The target was a helix-turn-helix protein from Paenibacillaceae.

Target sequence: MKKWDDFINEMEPERRKEAQIIQAKARMVSELIHIRETLGWTQQQLADAAGMKQPAIARFEGGTTAPSIETIIRIALALNVQIRFVGSTAGLEEAASFEEEVFV

Starting nanobody, numbered sequentially along its chain: QVQLVESGGGLVQAGGTLKLSCAASGSTSSIHSMAWYRQAPGKQRELVASILSNGTPVYADSVKGRFTISKDNAENTLYLRMNSLKPEDTAVYYCKAVIFRGGLSYNYWGQGTQVTVSS

The two are predicted to dock like this:
Amino acid sequence: MKKWDDFINEMEPERRKEAQIIQAKARMVSELIHIRETLGWTQQQLADAAGMKQPAIARFEGGTTAPSIETIIRIALALNVQIRFVGSTAGLEEAASFEEEVFV
Amino acid sequence: QVQLVESGGGLVQAGGTLKLSCAASGSTSSIHSMAWYRQAPGKQRELVASILSNGTPVYADSVKGRFTISKDNAENTLYLRMNSLKPEDTAVYYCKAVIFRGGLSYNYWGQGTQVTVSS
């Protein structure tokens, strides 16, 4: 419905950007959770691999607040995956995803 | 795209040692991690040990200090050395390989090898 777009005003750009940031971090967290679960690892096992306490992994996965980029990178390194930034010219199948290669 | 074949299972007395092997073929350079799982009668399949392509190992608490996971990258073969075996270790042991690509995960399993530990 076009009426929903009409309610989004001049304040919309800042709130839209904040929502996009939160959503992007949530997707990264969800992908890292999926990787941990696919490996069959417990949160404790991931915590040990990342040099973190298990409650910190639980908070990271719980998603009530957006984690720092350092935390995301630390967990990705422990899972031996990397975060890649993909330009628009790369096409859809090259959208950002986690891979086995270590993030450099 | 990955085929896995386990071997090395058998009957062994409690306190004994056994070495399992899992030969991987196909698209092995893309493998992110390999693992050993086991399933005892009437139980769910459980992770025993995993190893990432960078060599990082992870063990279930029940096998720490007794089992060692390793991989020979030149032969594309995963190993599980099992020491101090207990009757509770009796299960079918399965090899698993995981590839992550394009936001998707691909899981490959072997047929399994039986390990029986007599008391």

None of these binders was made or assayed; every structure and every effect on binding is a computed prediction.

## Round 1: position 105

Introduced into the starting binder, Ser105 to Gly sharply compromised predicted affinity. This CDR3 serine had hydrogen-bonded to His34, on a target helix, and the variant could not be placed on the target with confidence. Glycine removes the hydroxyl and loosens the backbone, either of which could have mattered. The starting design remained the template, the best design so far and the basis for the next edit.

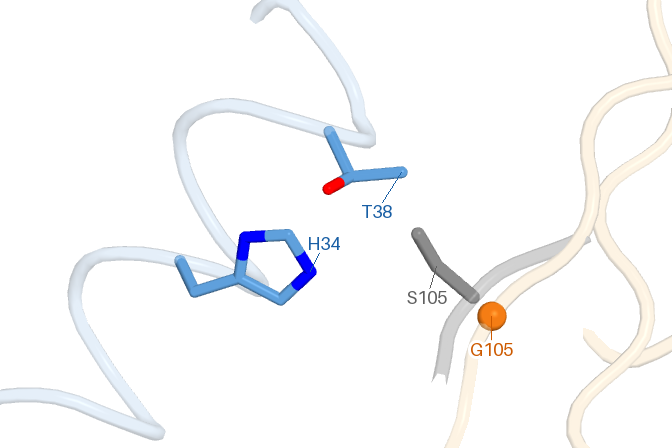
Ser105 to Gly overlaid on the earlier pose near target His34 and Thr38, with the old side chain gray, the new orange and target residues blue. Throughout, dashed lines are the polar contacts of just the one model drawn; the text counts only contacts that most of the models share.

## Round 2: positions 29 and 98

The variant combining Ser29 to His with Val98 to Asn was predicted to be a far weaker binder. Ser29 in CDR1 had made no stable contact, while Val98 in CDR3 had rested against target Thr38. No reliable pose emerged. A polar amide may fit poorly where valine had packed, but the effects of the two edits could not be separated.

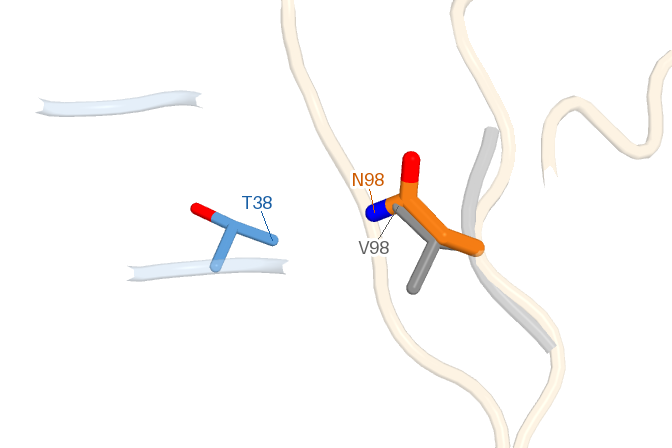
Val98 to Asn superimposed on the earlier pose, beside target Thr38.

## Round 3: positions 29 and 105

Ser29 to Ala with Ser105 to His: a better binder, by prediction. Position 29 still had no lasting contact. Where serine had hydrogen-bonded to target His34, His105 lay against His34, Ile35 and Thr38 and hydrogen-bonded to Thr38. Elsewhere, binder Leu52 lost contact with target Asn80. An imidazole offers both a flat packing face and polar nitrogens, a plausible match for this partly polar helix, although neither edit was tried alone. Both entered the template.

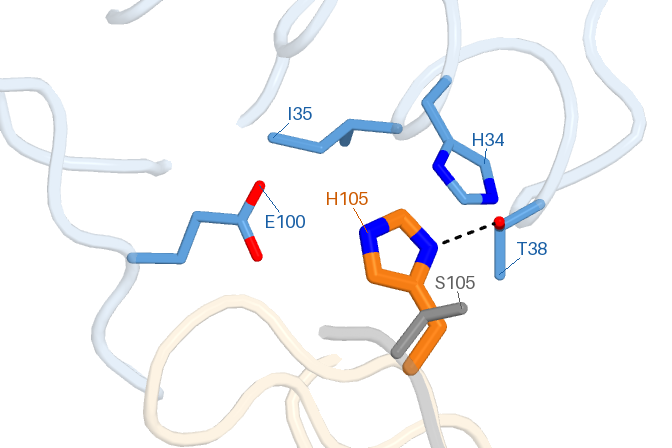
Ser105 to His with target His34, Ile35, Thr38 and Glu100.

## Round 4: position 33

With Ser33 to Asp in the binder, computed affinity fell steeply. The CDR1 serine had only grazed target Leu39, and the aspartate variant found no dependable pose. A carboxylate is costly to strip of water, and a neighboring leucine would offer it no compensation.

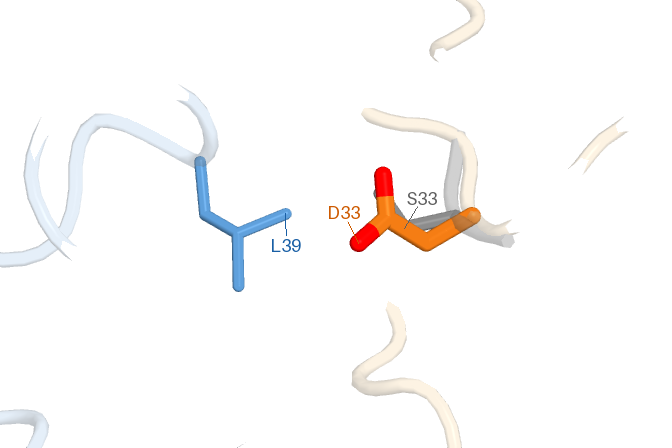
Ser33 to Asp overlaid on the earlier pose, near target Leu39.

## Round 5: position 99

As a variant of the template, Ile99 to Gly was expected to bind far more weakly. Ile99 had no consistent target contact, yet without it the complex could not be modelled confidently. Contacts did not explain this. The branched side chain may have braced CDR3, whose flanking Val98 and Phe100 both touched the target.

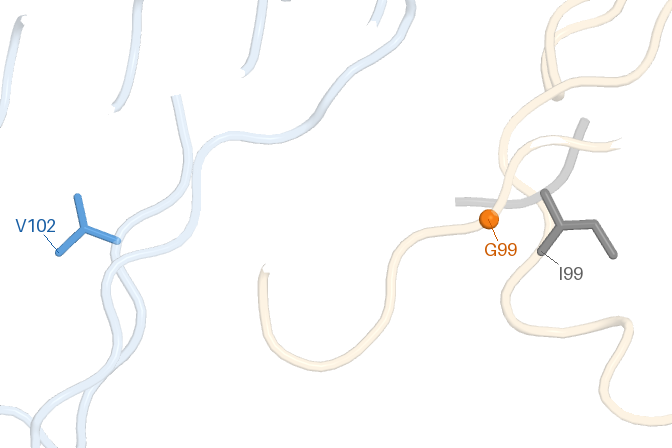
Ile99 to Gly, with target Val102.

## Round 6: position 33

Ser33 to Arg: a much worse binder in the prediction. The serine's glancing contact with target Leu39 gave way to an unresolved pose. Since both charges had now fared badly here, the likely difficulty was added bulk or charge of either sign beside a nonpolar residue.

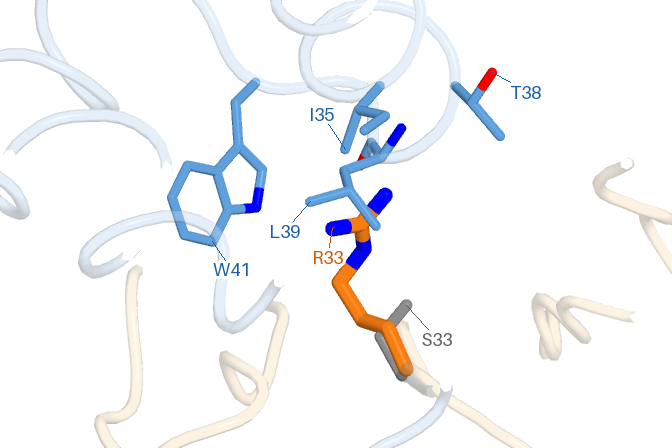
Ser33 to Arg superimposed on the earlier pose, among target Ile35, Thr38, Leu39 and Trp41.

## Round 7: positions 30 and 52

Introduced together, Ser30 to His and Leu52 to Trp severely reduced predicted affinity. Neither residue at position 30 engaged the target steadily. In CDR2, Leu52 had packed against target Trp41 and Leu79, whereas tryptophan met Trp41 and Asn80. Binder His32 gained contact with Asn80, but Ser53 lost its hydrogen bond to that residue and Asn54 its packing. The large indole may have displaced its neighbors, though His30 could also have contributed.

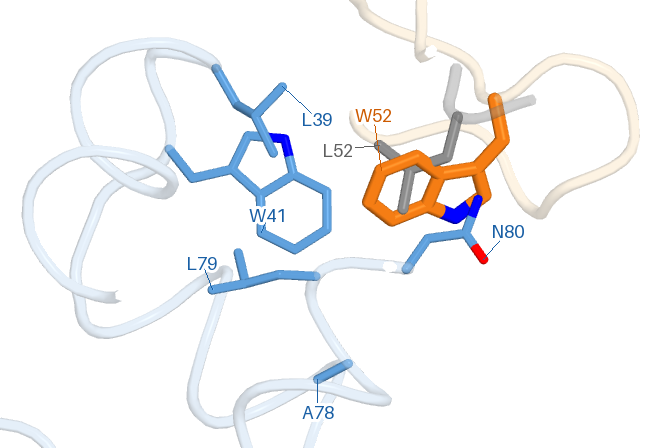
Leu52 to Trp with target Leu39, Trp41, Ala78, Leu79 and Asn80.

## Round 8: position 31

The Ile31 to Pro variant was modelled as a weaker binder than the template. Neither side chain held a target contact, and binder His32 gained packing against target Asn80, so the contacts gave no clear cause. Proline restricts the backbone and may have strained CDR1.

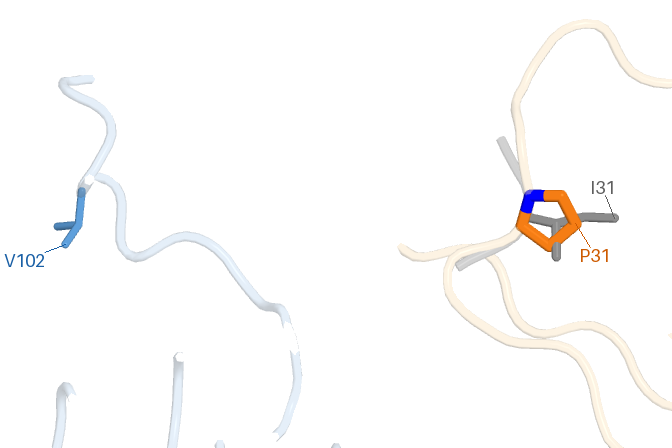
Ile31 to Pro, with target Val102.

## Round 9: position 31

Ile31 to Trp: probably a worse binder, according to the model. Tryptophan, like isoleucine, found no steady partner. In CDR3, His105 gained a hydrogen bond to target His34, while Phe100 lost its packing on target Thr38. Together with the proline result, this suggested that Ile31 helped shape the binding loops indirectly.

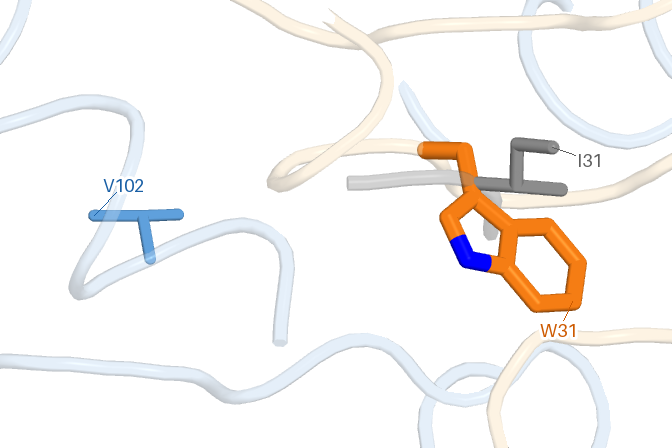
Ile31 to Trp, with target Val102.

## Round 10: position 59

Placed in the binder, Tyr59 to Ser gave a greatly diminished predicted affinity. This CDR2 tyrosine had hydrogen-bonded to target Gln45 through its backbone, and the variant had no trustworthy pose. Serine has the same backbone groups, so the ring may have served to hold that stretch of chain in position.

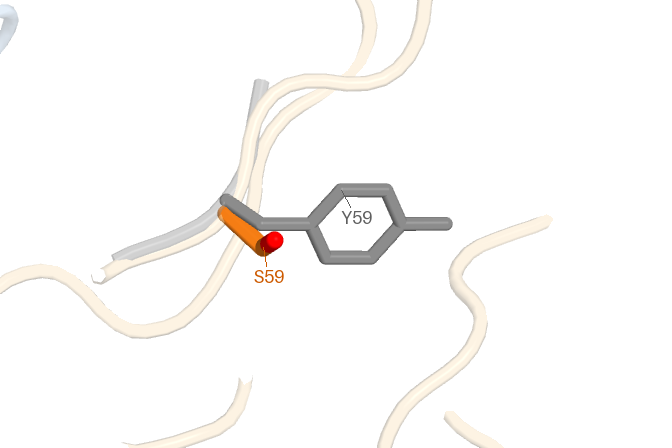
Tyr59 to Ser overlaid on the earlier pose, with no target residue near enough to draw.

## Round 11: position 52

As a variant of the template, Leu52 to Met was predicted to bind about equally well. Methionine kept leucine's contacts with target Trp41 and Leu79 and also reached Asn80, as did binder His32. A flexible nonpolar chain of similar size apparently suited the site, but the added contacts brought no clear advantage, and leucine stayed.

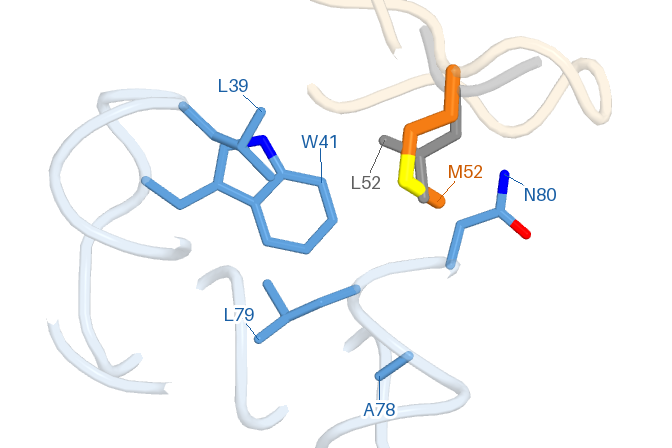
Leu52 to Met with target Leu39, Trp41, Ala78, Leu79 and Asn80.

## Round 12: position 33

Ser33 to Ala: a better binder, as computed. Alanine brushed target Leu39 as lightly as serine had. The adjacent binder His32 gained packing against target Asn80, while giving up its contact with Leu39 and its hydrogen bond to the Asn80 backbone. Removing a hydroxyl beside leucine may have lowered the cost of excluding water, a reading consistent with the aspartate and arginine results. Ala33 joined the template.

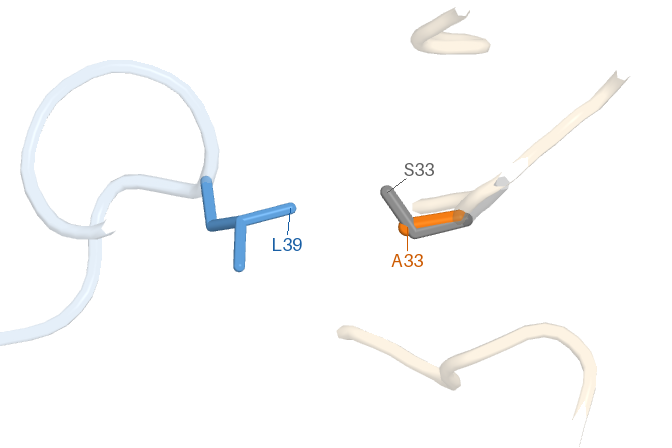
Ser33 to Ala near target Leu39, with the old binder superimposed on the new pose.

## Round 13: position 32

Introducing His32 to Leu cut predicted affinity drastically. The CDR1 histidine had hydrogen-bonded to the backbone of target Leu79 and packed against Asn80 and Val81. With leucine, the binder's placement became uncertain. A hydrocarbon side chain cannot satisfy a backbone polar group, which probably contributed to the loss.

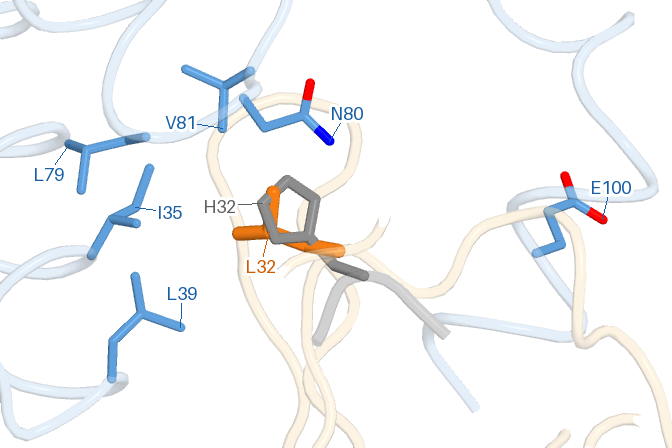
His32 to Leu with target Ile35, Leu39, Leu79, Asn80, Val81 and Glu100.

## Round 14: position 98

The Val98 to Thr variant was expected to be about as effective a binder as the template. Packing shifted from target Thr38 to neighboring Leu39. Threonine shares valine's size and branching, so shape may have mattered more here than a strictly nonpolar surface. Valine was retained.

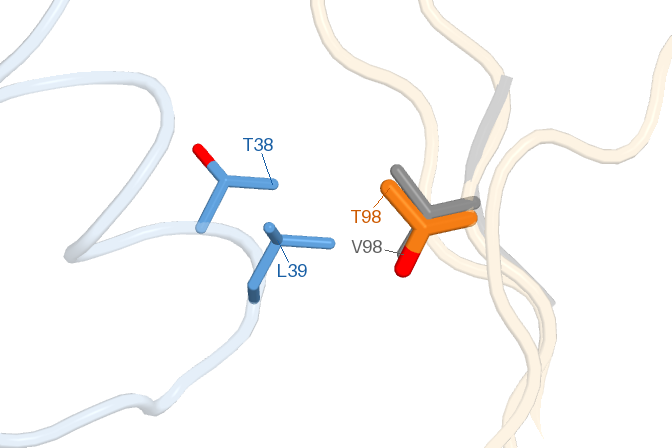
Val98 to Thr beside target Thr38 and Leu39.

## Round 15: position 52

Leu52 to Phe: a far worse binder, by prediction. Phenylalanine kept the contacts leucine now made with target Leu39, Trp41 and Leu79, and added Asn80. However, binder Ser53 lost its hydrogen bond to Asn80, and Asn54 no longer packed there. The same losses had accompanied tryptophan, and their return with a single edit suggested that a rigid ring crowded CDR2 where methionine could adapt.

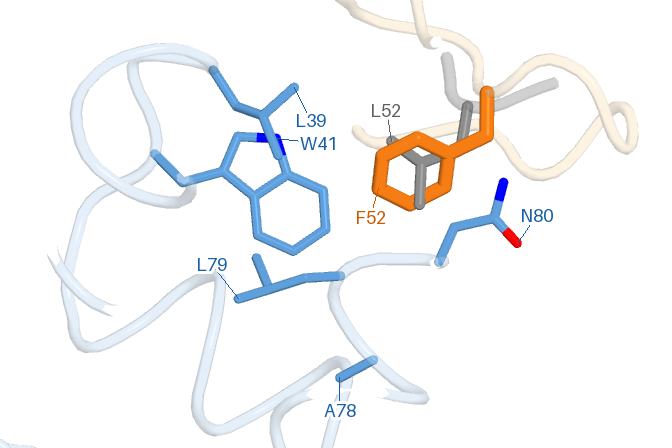
Leu52 to Phe with target Leu39, Trp41, Ala78, Leu79 and Asn80.

## Round 16: position 54

Introduced into the binder, Asn54 to Thr left computed affinity essentially conserved. Both side chains rested against target Asn80, suggesting that either small polar residue could serve at this CDR2 position. The template kept asparagine.

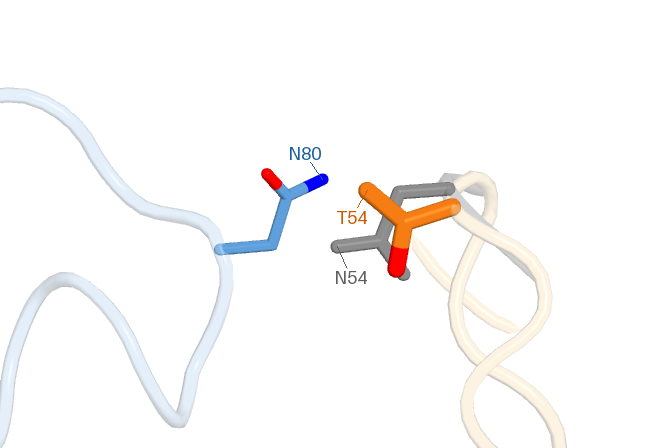
Asn54 to Thr beside target Asn80.

## Round 17: position 32

As a variant of the template, His32 to Phe was predicted to be a much weaker binder. Phenylalanine packed against target Leu39 and Asn80 but lacked histidine's contact with Val81 and its hydrogen bond to the Leu79 backbone. Binder Phe100 also lost contact with Leu39. Neither leucine nor an aromatic ring had replaced histidine successfully, which pointed to its polar nitrogens as the important feature.

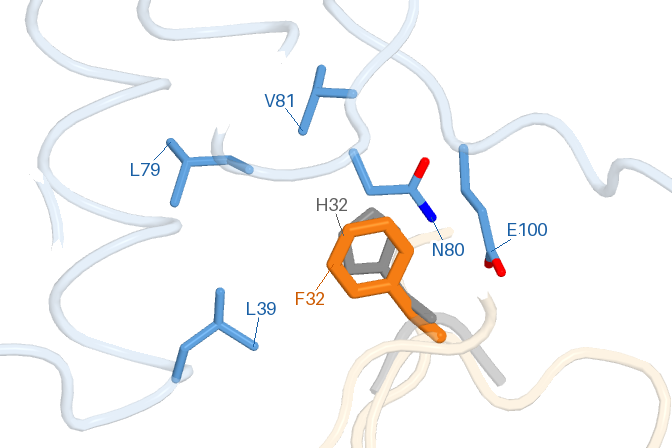
His32 to Phe with target Leu39, Leu79, Asn80, Val81 and Glu100.

## Round 18: position 57

Pro57 to Thr: probably a better binder, according to the model. Neither residue made a persistent target contact, so the gain had no direct explanation. Replacing proline frees the CDR2 backbone and may have helped nearby Val58 and Tyr59 settle against the target. Thr57 was carried forward.

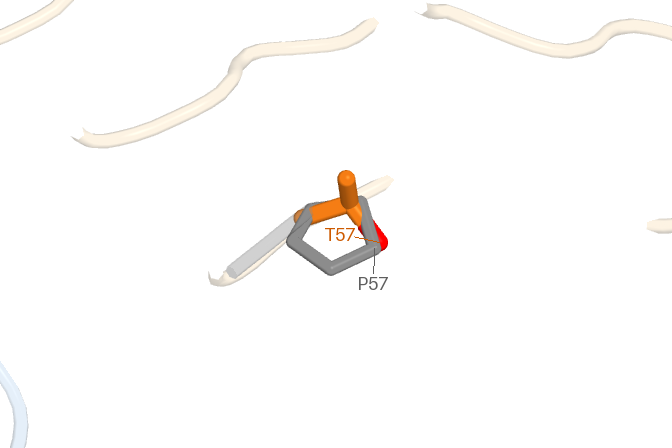
Pro57 to Thr, with no target residue within drawing range.

## The resulting design and its interface

The best design carried Ser29 to Ala, Ser33 to Ala, Pro57 to Thr and Ser105 to His. It had a confidently modelled interface and was predicted to bind far better than the starting nanobody.

Final sequence: QVQLVESGGGLVQAGGTLKLSCAASGSTASIHAMAWYRQAPGKQRELVASILSNGTTVYADSVKGRFTISKDNAENTLYLRMNSLKPEDTAVYYCKAVIFRGGLHYNYWGQGTQVTVSS

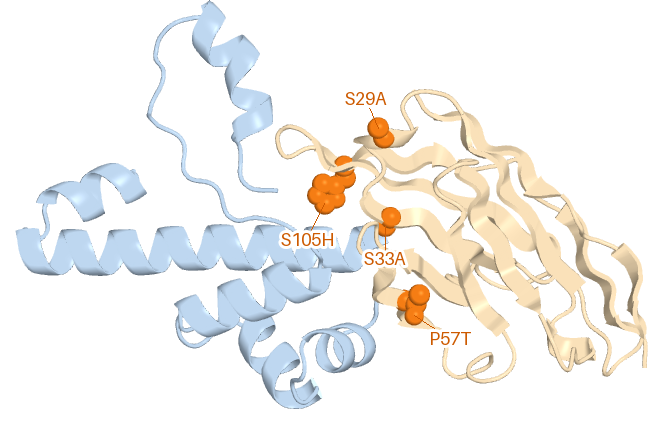
The final complex, with the target pale blue, the binder pale orange and side chains that differ from the start as orange spheres.

Along the target helix from His34 to Leu39, the predictions favored close packing supported by hydrogen bonds. Binder Phe100 covered Ile35, Thr38 and Leu39, a small branched residue fitted at position 98, and His105 both packed and hydrogen-bonded to Thr38. Binder Lys96 and Tyr37 bonded to the backbones of Thr38 and Leu39, respectively.

Around target Leu39, Trp41 and Leu79, the models preferred a medium-sized aliphatic side chain, leucine or methionine, at binder position 52, and alanine at 33. The target's Leu79 and Asn80 called for polar partners: His32 for the Leu79 backbone, and Ser53 and a small polar residue at 54 for Asn80. Binder Ser50, Val58 and the Tyr59 backbone completed the interface at target Trp41 and Gln45, with threonine preferred over proline at nearby position 57.

The predictions disfavored aromatic rings at binder position 52, charge at 33, nonpolar replacements for His32 and glycine at 99 or 105. They also favored keeping Ile31, Ile99 and Tyr59, whose side chains may have supported the binding loops without gripping the target themselves.